Biochemist: The target is the DNA sulfur modification protein DndB from Pseudomonas aeruginosa: MSFGGAVGEQIPEWIYVREGRMTAGEVRQDFIHSHAIVLQALGRVGKFIYQSEIGNPSLKSVLKKLRDIDWSRTNVATWEGRAMIGGRMAKNSQNITLTCNQIKRSLGLPLTPEEQVIESAFTAARQ

The starting nanobody, numbered sequentially along its chain, is: DVQLVESGGGLVQPGGSLRLSCAASGRTSDIVAMGWFRQAPGKAREFVVAIVGDDFTLDAVSLEGRFTISRDNAKNTVYLQINSLRPEDTAVYYCASIGDTSTGNPYDEKNYDYWGQGTLVTVSS

Predicted structure:
């Protein structure tokens, strides 16, 4: 099973769209996970997982944690300054990195040294 | 294990521009971030700009975007472009780097492992 397929199984709103229970527009209005910045960040996480050769049982456990992430646009505590700027979806590459960092942290995945310096800068700026 | 050499300092007029260079040599594959600090006479050394990895840039808000960092990966060189120079920009400008084992806050000079000797920029009236 590909990483993209595995992610789709762990995000209920994506399942609901496939089943016709919600429209893509309704999902995009209330959630961040179908917007370009989050898809790009998820792609980066998938590349990291592939390159780290995490075994299938550990991968399954890690991906189940995706279901525990609060992807709501109202989750300002998590996503402001990362996937969102002032409530709007962010567009620049720096915000992709910060969004990827948050996803990795939520999944219990390690940050690379570069990612850690970026995360430390983000933390310092919010104090 | 990393050597940093700044160049490009000199005397410039207010309103002018200047580009500083910092060439890294040695164990450059360990470099995670590179940054510029400056120290004006009688003042503490202060953060100016940094670049983490290829393209994640940070700047000091107080400098109002007049300072831009860029990187040439082929040469392991970073550049500091200084625009709209003012007399208060007169300082020794230092290049510094963060390695892969000291992954702290890049605004804090204490987290930088290696330092250049500095290059003097003088902005005269």
């Amino acid at each position: 099973m590909s990483f993209g397929g595995a992610v789709g199984e762990q995000i209920p709103e994506w399942i609901y769209v496939r089943e016709g229970r919600m429209t893509a527009g309704e999902v995009r209005q209330d959630f961040i996970h179908s917007h370009a910045i989050v898809l790009q960040a998820l792609g980066r996480v998938g590349k990291f997982i592939y390159q780290s050769e995490i075994g299938n049982p550990s991968l399954k456990s890690v991906l189940k944690k995706l279901r525990d992430i609060d992807w709501s646009r109202t989750n300002v505590a998590t996503w402001e300054g990362r996937a969102m700027i002032g409530g709007r979806m962010a567009k620049n590459s720096q915000n992709i990195t910060l969004t990827c960092n948050q996803i990795k942290r939520s999944l219990g995945l390690p940050l690379t040294p570069e990612e850690q310096v970026i995360e430390s800068a983000f933390t310092a700026a919010r104090q | 294990d990393v050597q940093l050499v700044e160049s490009g300092g000199g005397l410039v007029q207010p309103g002018g521009s200047l580009r500083l260079s910092c060439a890294a040599s040695g164990r450059t594959s360990d470099i995670v971030a590179m940054g510029w600090f400056r120290q004006a006479p009688g003042k503490a050394r202060e953060f100016v700009v940094a670049i983490v990895g290829d393209d994640f840039t940070l700047d000091a808000v107080s400098l109002e975007g007049r300072f831009t960092i860029s990187r040439d990966n082929a040469k392991n060189t970073v550049y500091l472009q200084i625009n709209s120079l003012r007399p208060e920009d007169t300082a020794v400008y230092y290049c510094a780097s963060i390695g892969d084992t000291s992954t702290g806050n890049p605004y804090d000079e204490k987290n930088y492992d290696y330092w250049g000797q500095g290059t003097l920029v003088t902005v005269s009236s």

Structural biologist: Every structure here, and every gain, loss or tie, is computed rather than measured.

Biochemist: The nanobody's CDR2 leucine 58 rests against target Ala121. Is p.Leu58Pro an improvement or a regression?

Structural biologist: A large predicted regression. No reliable binding arrangement emerges, perhaps because proline distorts the backbone.

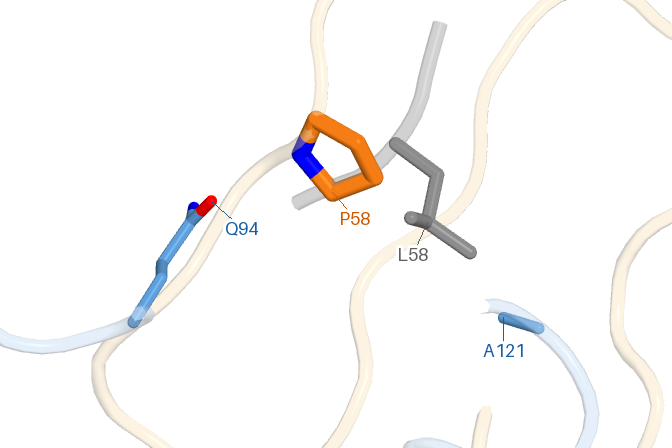
The p.Leu58Pro variant overlaid on the earlier pose near target Gln94 and Ala121, with the old side chain gray, the new orange and target residues blue. Only one of the repeated predictions is pictured each time, with dashes for its possible hydrogen bonds; a bond that most other predictions lack is treated as absent in the text.

Biochemist: Next door, Thr57 hydrogen-bonds to target Gln94 through both backbone and side chain. How would p.Thr57Pro change the interaction?

Structural biologist: It is predicted to weaken it greatly. The complex becomes uncertain; proline lacks both a hydroxyl and a backbone NH, so probably cannot preserve those bonds.

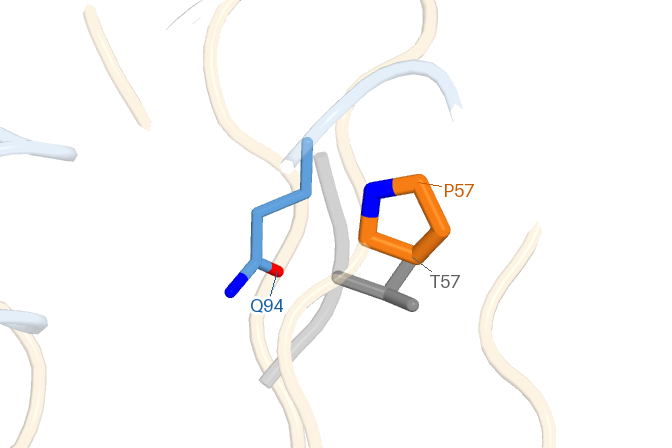
The p.Thr57Pro mutation beside target Gln94.

Biochemist: In CDR3, Pro106 lies against target Val117 and Ala121. Does p.Pro106Ile make a better binder?

Structural biologist: No, a far worse one in the predictions, with no dependable placement. The ring may hold the loop in shape against the target helix.

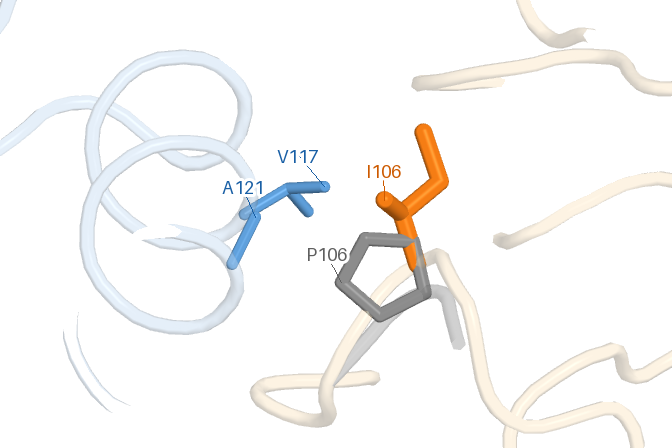
The p.Pro106Ile mutation with target Val117 and Ala121.

Biochemist: Back to Leu58 and its contact with target Ala121: should p.Leu58Ile be avoided?

Structural biologist: No, it boosts predicted binding, so this variant becomes the template for further mutations. Isoleucine only grazes Ala121, but binder Asn105 gains contact with target Ser120, and binder Tyr107 with target Ala124. The different branching may let CDR3 settle closer.

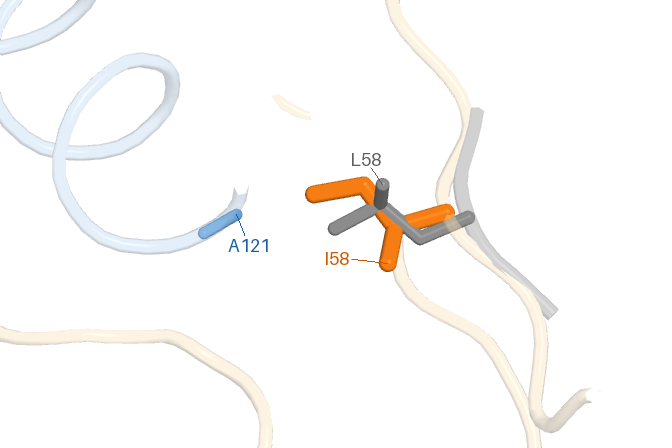
The p.Leu58Ile mutation beside target Ala121.

Biochemist: In CDR3, Ser102 has no lasting target contact, while Tyr107 meets target Ala121, Ala124 and Ala125. Tighter or looser after p.Ser102Asn with p.Tyr107Phe?

Structural biologist: Looser, as modelled. Asn102 makes no stable contact either, and Phe107 loses Ala125. The missing hydroxyl may matter, though this pair cannot separate the mutations.

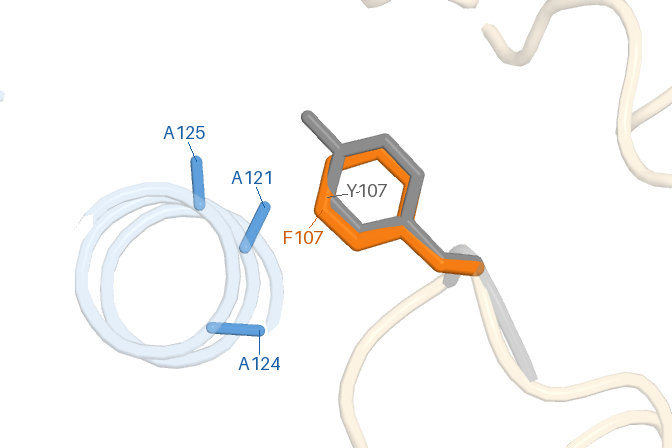
The p.Tyr107Phe mutation with target Ala121, Ala124 and Ala125.

Biochemist: CDR3's Gly104 brushes target Val117 and Ser120. True or false: p.Gly104Leu would outperform the template.

Structural biologist: False, it is expected to fall far short. No convincing complex forms, suggesting the loop needs glycine's small size or backbone freedom.

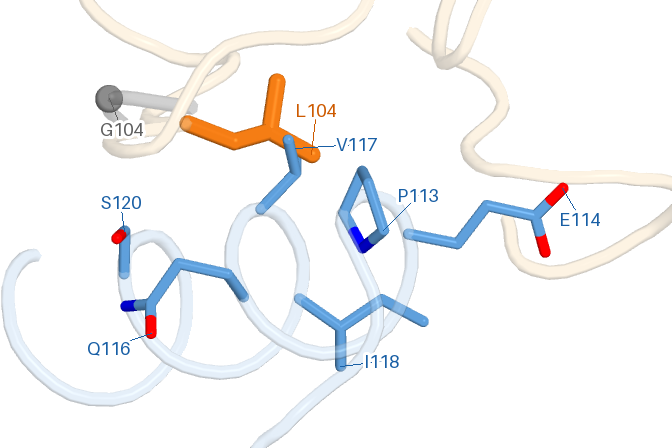
The p.Gly104Leu variant overlaid on the template's pose near target Val117 and Ser120.

Biochemist: Take Tyr107 again, against those target alanines. Is p.Tyr107Phe alone an improvement or a regression?

Structural biologist: A large computed regression. Phenylalanine again keeps Ala121 and Ala124 but loses Ala125, so the hydroxyl seems important for reach or positioning. Asn102 may have softened the earlier loss.

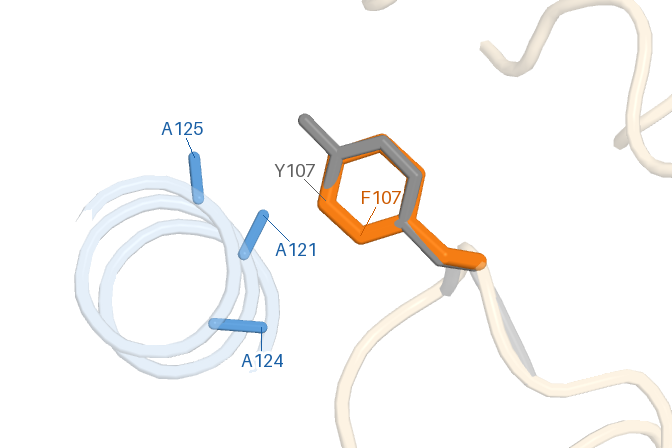
The p.Tyr107Phe mutation beside target Ala121, Ala124 and Ala125.

Biochemist: CDR2's Phe56 nestles among target Gln94, Thr97, Leu98 and Ile118. What would p.Phe56Arg do to the interaction?

Structural biologist: Weaken it, by prediction. Arginine keeps Ile118, hydrogen-bonds to Thr97 and forms a salt bridge with target Glu114, but approaches the target's positive Arg44. Binder Val32 also loses target Val117, and binder Asn105 loses target Ser120. Repulsion and lost aromatic packing probably outweigh the new bonds.

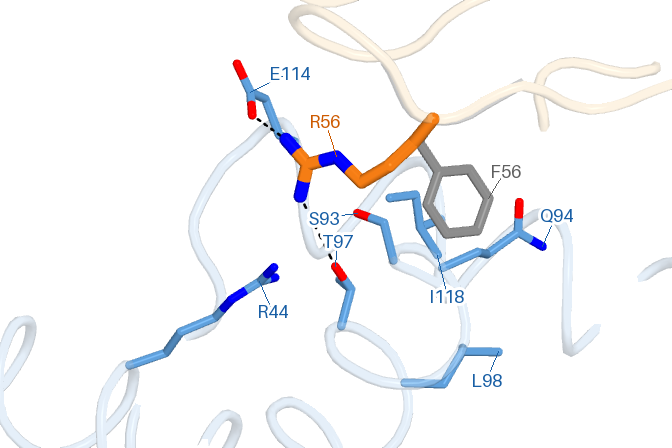
The p.Phe56Arg mutation among target Arg44, Thr97, Leu98, Glu114 and Ile118.

Biochemist: Asp54 in CDR2 has no consistent target partner. Does p.Asp54Glu improve the binder?

Structural biologist: No, predicted binding is about the same, and the template stays. Glutamate keeps the charge and likewise finds no partner, which probably explains the tie.

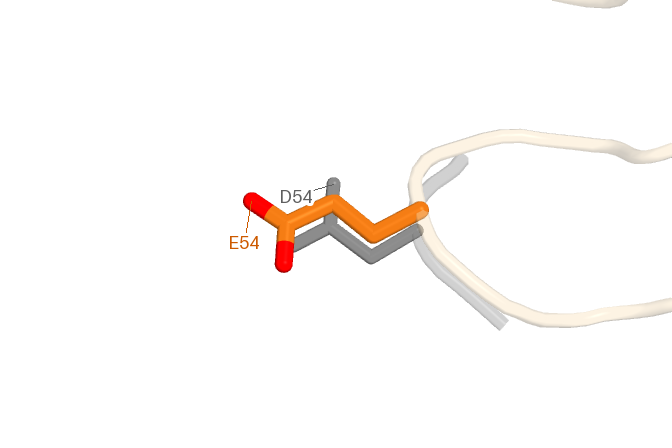
The p.Asp54Glu mutation, with no target residue close enough to draw.

Biochemist: CDR1's Val32 sits against target Pro113, Glu114 and Val117. Should p.Val32Tyr be avoided?

Structural biologist: Yes, predicted binding drops sharply. The nanobody has no trustworthy placement, plausibly because tyrosine overfills a valine-sized space.

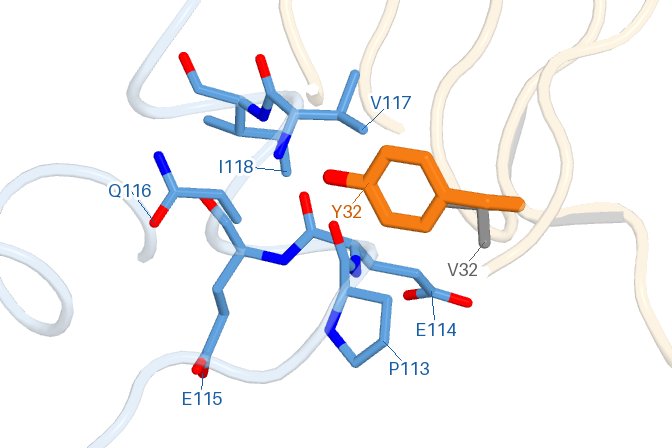
The p.Val32Tyr variant overlaid on the template's pose near target Pro113, Glu114 and Val117.

Biochemist: Binder Thr57 bonds to target Gln94, and CDR3's Thr103 touches target Pro113, Gln116 and Val117. Tighter or looser after p.Thr57Asn with p.Thr103Tyr?

Structural biologist: Neither, really, in the predictions, so neither is kept. Asn57 retains only the backbone bond, Tyr103 loses Val117, and binder Asp100 loses target Pro113. Those contacts may be dispensable, or the mutations may offset each other.

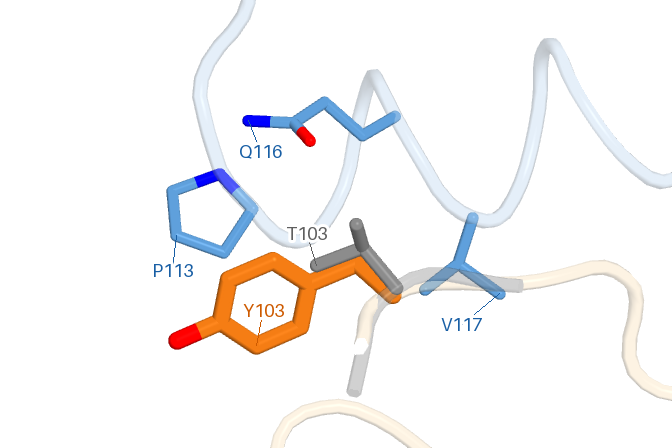
The p.Thr103Tyr mutation with target Pro113, Gln116 and Val117.

Biochemist: Binder Val32 meets target Pro113, Glu114 and Val117, and CDR2's Gly53 skims that same glutamate. True or false: p.Val32Arg with p.Gly53Tyr would beat the template.

Structural biologist: False, it is predicted to do far worse, with no settled binding mode. Two bulky replacements may crowd the helix, though either could be responsible.

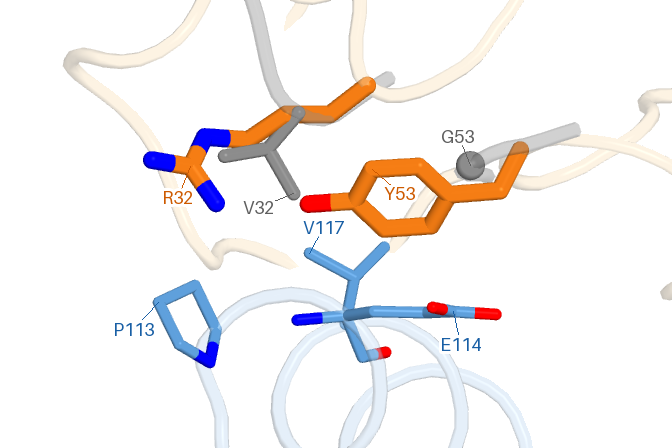
The p.Val32Arg and p.Gly53Tyr mutations near target Pro113, Glu114 and Val117.

Biochemist: Given Gly53's faint contact with target Glu114, is p.Gly53Asn an improvement or a regression?

Structural biologist: Neither; it is computed to perform on par and is not kept. Asparagine meets Glu114 more fully, but binder Asn105 loses target Ser120 and Ala124, possibly cancelling the gain.

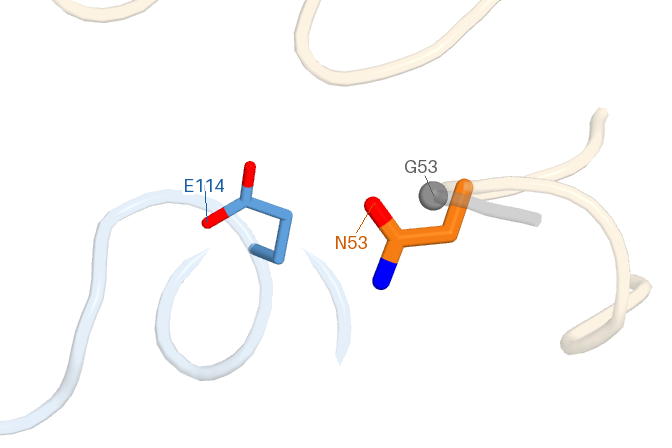
The p.Gly53Asn mutation beside target Glu114.

Biochemist: In CDR2, Val52 presses against target Glu114, Val117 and Ile118, while Ile58 grazes target Ala121. How would p.Val52Pro with p.Ile58Asn change binding?

Structural biologist: Modelled binding weakens greatly, leaving no credible complex. Proline may bend the backbone and asparagine removes a hydrophobic side chain, but their effects cannot be separated.

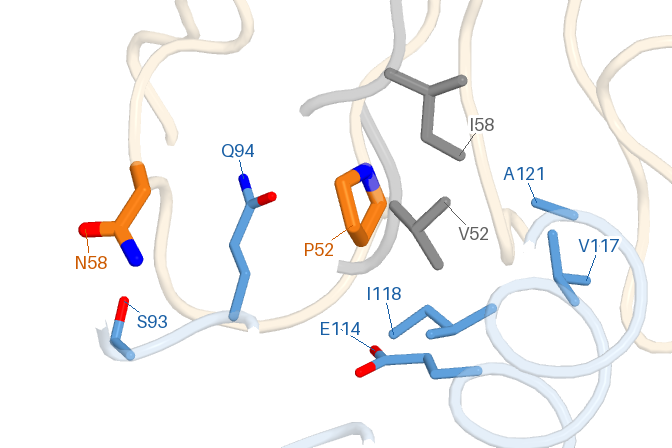
The p.Val52Pro and p.Ile58Asn variant overlaid on the template's pose near target Glu114, Val117, Ile118 and Ala121.

Biochemist: In CDR3, Asp100 contacts target Pro113, while Ser102 has no regular partner. Do p.Asp100Lys and p.Ser102Asn together make a better binder?

Structural biologist: Yes, by prediction, and both enter the template. Lys100 only brushes Pro113, Asn102 remains unengaged, and target Ser120 trades binder Asn105 for Pro106. These contacts don't readily explain the gain. A more positive loop might suit this glutamate-bearing helix, but neither mutation can be credited alone.

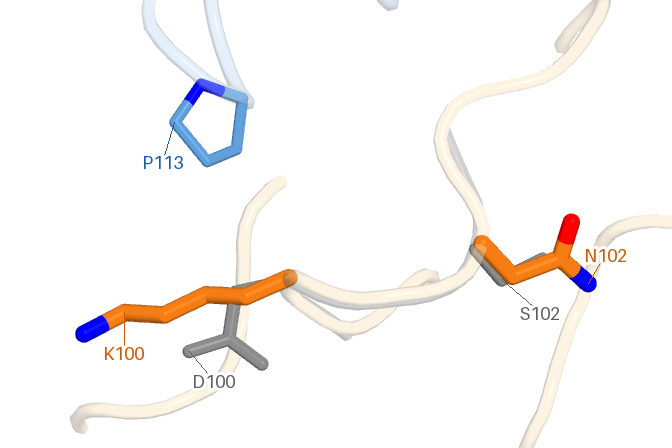
The p.Asp100Lys and p.Ser102Asn mutations with target Pro113.

Biochemist: CDR2's Asp55 just reaches target Gln94. Should p.Asp55Trp be avoided?

Structural biologist: Yes, expected binding drops, although tryptophan spreads over target Ser93, Gln94 and Thr97. Covering polar groups without supplying hydrogen bonds may cost more than it gains.

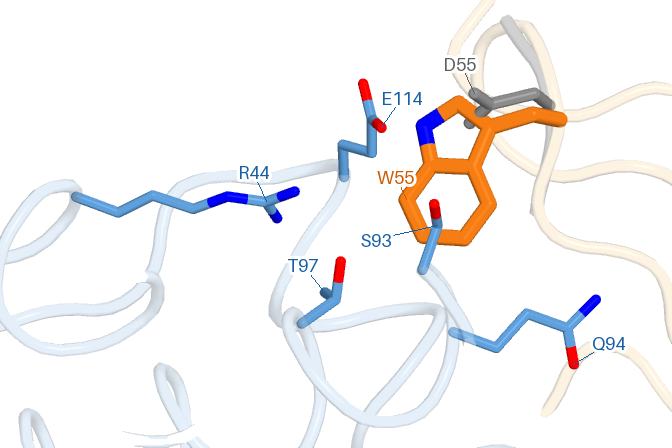
The p.Asp55Trp mutation near target Ser93, Gln94 and Thr97.

Biochemist: CDR3's Asn105 leans on target Ala124. Tighter or looser after p.Asn105Gly?

Structural biologist: Much looser, as predicted. Glycine only skims target Val117, Ser120 and Ala121. Binder Pro106 loses Val117 and Ser120, and binder Tyr107 loses target Ala125, suggesting that added flexibility unsettles the whole stretch.

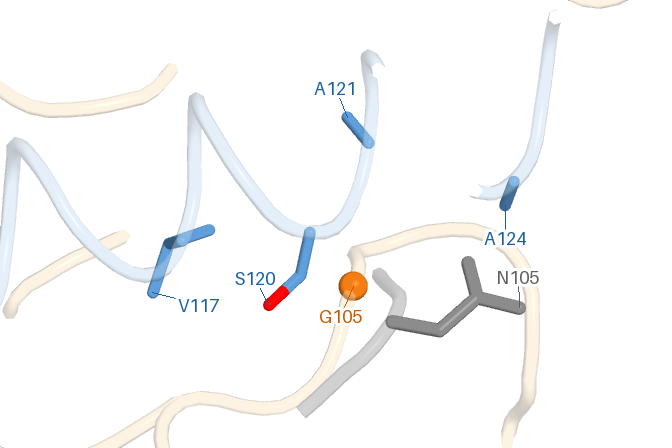
The p.Asn105Gly mutation with target Val117, Ser120, Ala121 and Ala124.

Biochemist: Which design comes out best?

Structural biologist: The one carrying p.Leu58Ile, p.Asp100Lys and p.Ser102Asn. It is predicted to be far better than the start, with moderate confidence in its interface: DVQLVESGGGLVQPGGSLRLSCAASGRTSDIVAMGWFRQAPGKAREFVVAIVGDDFTIDAVSLEGRFTISRDNAKNTVYLQINSLRPEDTAVYYCASIGKTNTGNPYDEKNYDYWGQGTLVTVSS

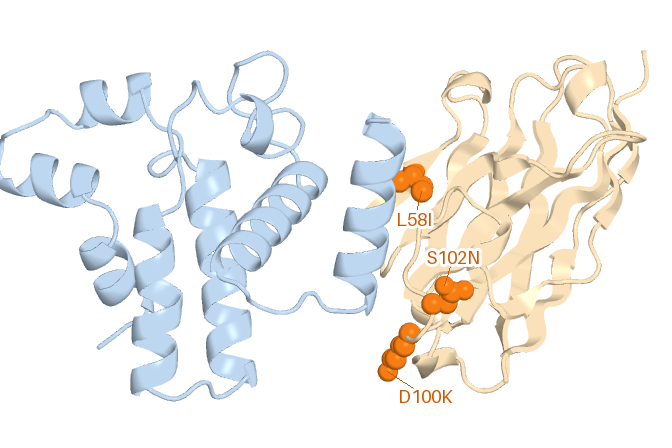
The final complex, with the target pale blue, the binder pale orange and side chains that differ from the start as orange spheres.

Biochemist: So what does this target want from a binder?

Structural biologist: The predictions favor a close, largely hydrophobic fit along the target helix from Pro113 to Ala125. Binder Val32, Val52, Ile98, Thr103 and Pro106 surround target Val117. In CDR2, they favor aromatic Phe56 against target Leu98 and Ile118, a backbone at 57 able to hydrogen-bond to target Gln94, and isoleucine over leucine at 58. In CDR3, they favor keeping Gly104, Asn105, Pro106 and Tyr107, hydroxyl included, with Lys100 and Asn102 together at the edge.

They disfavor proline at binder positions 57 and 58, bulk at 32 and 104, arginine at 56 and tryptophan at 55. Extra contact alone is a poor guide here: both predicted gains come with mutated residues that touch the target lightly at most.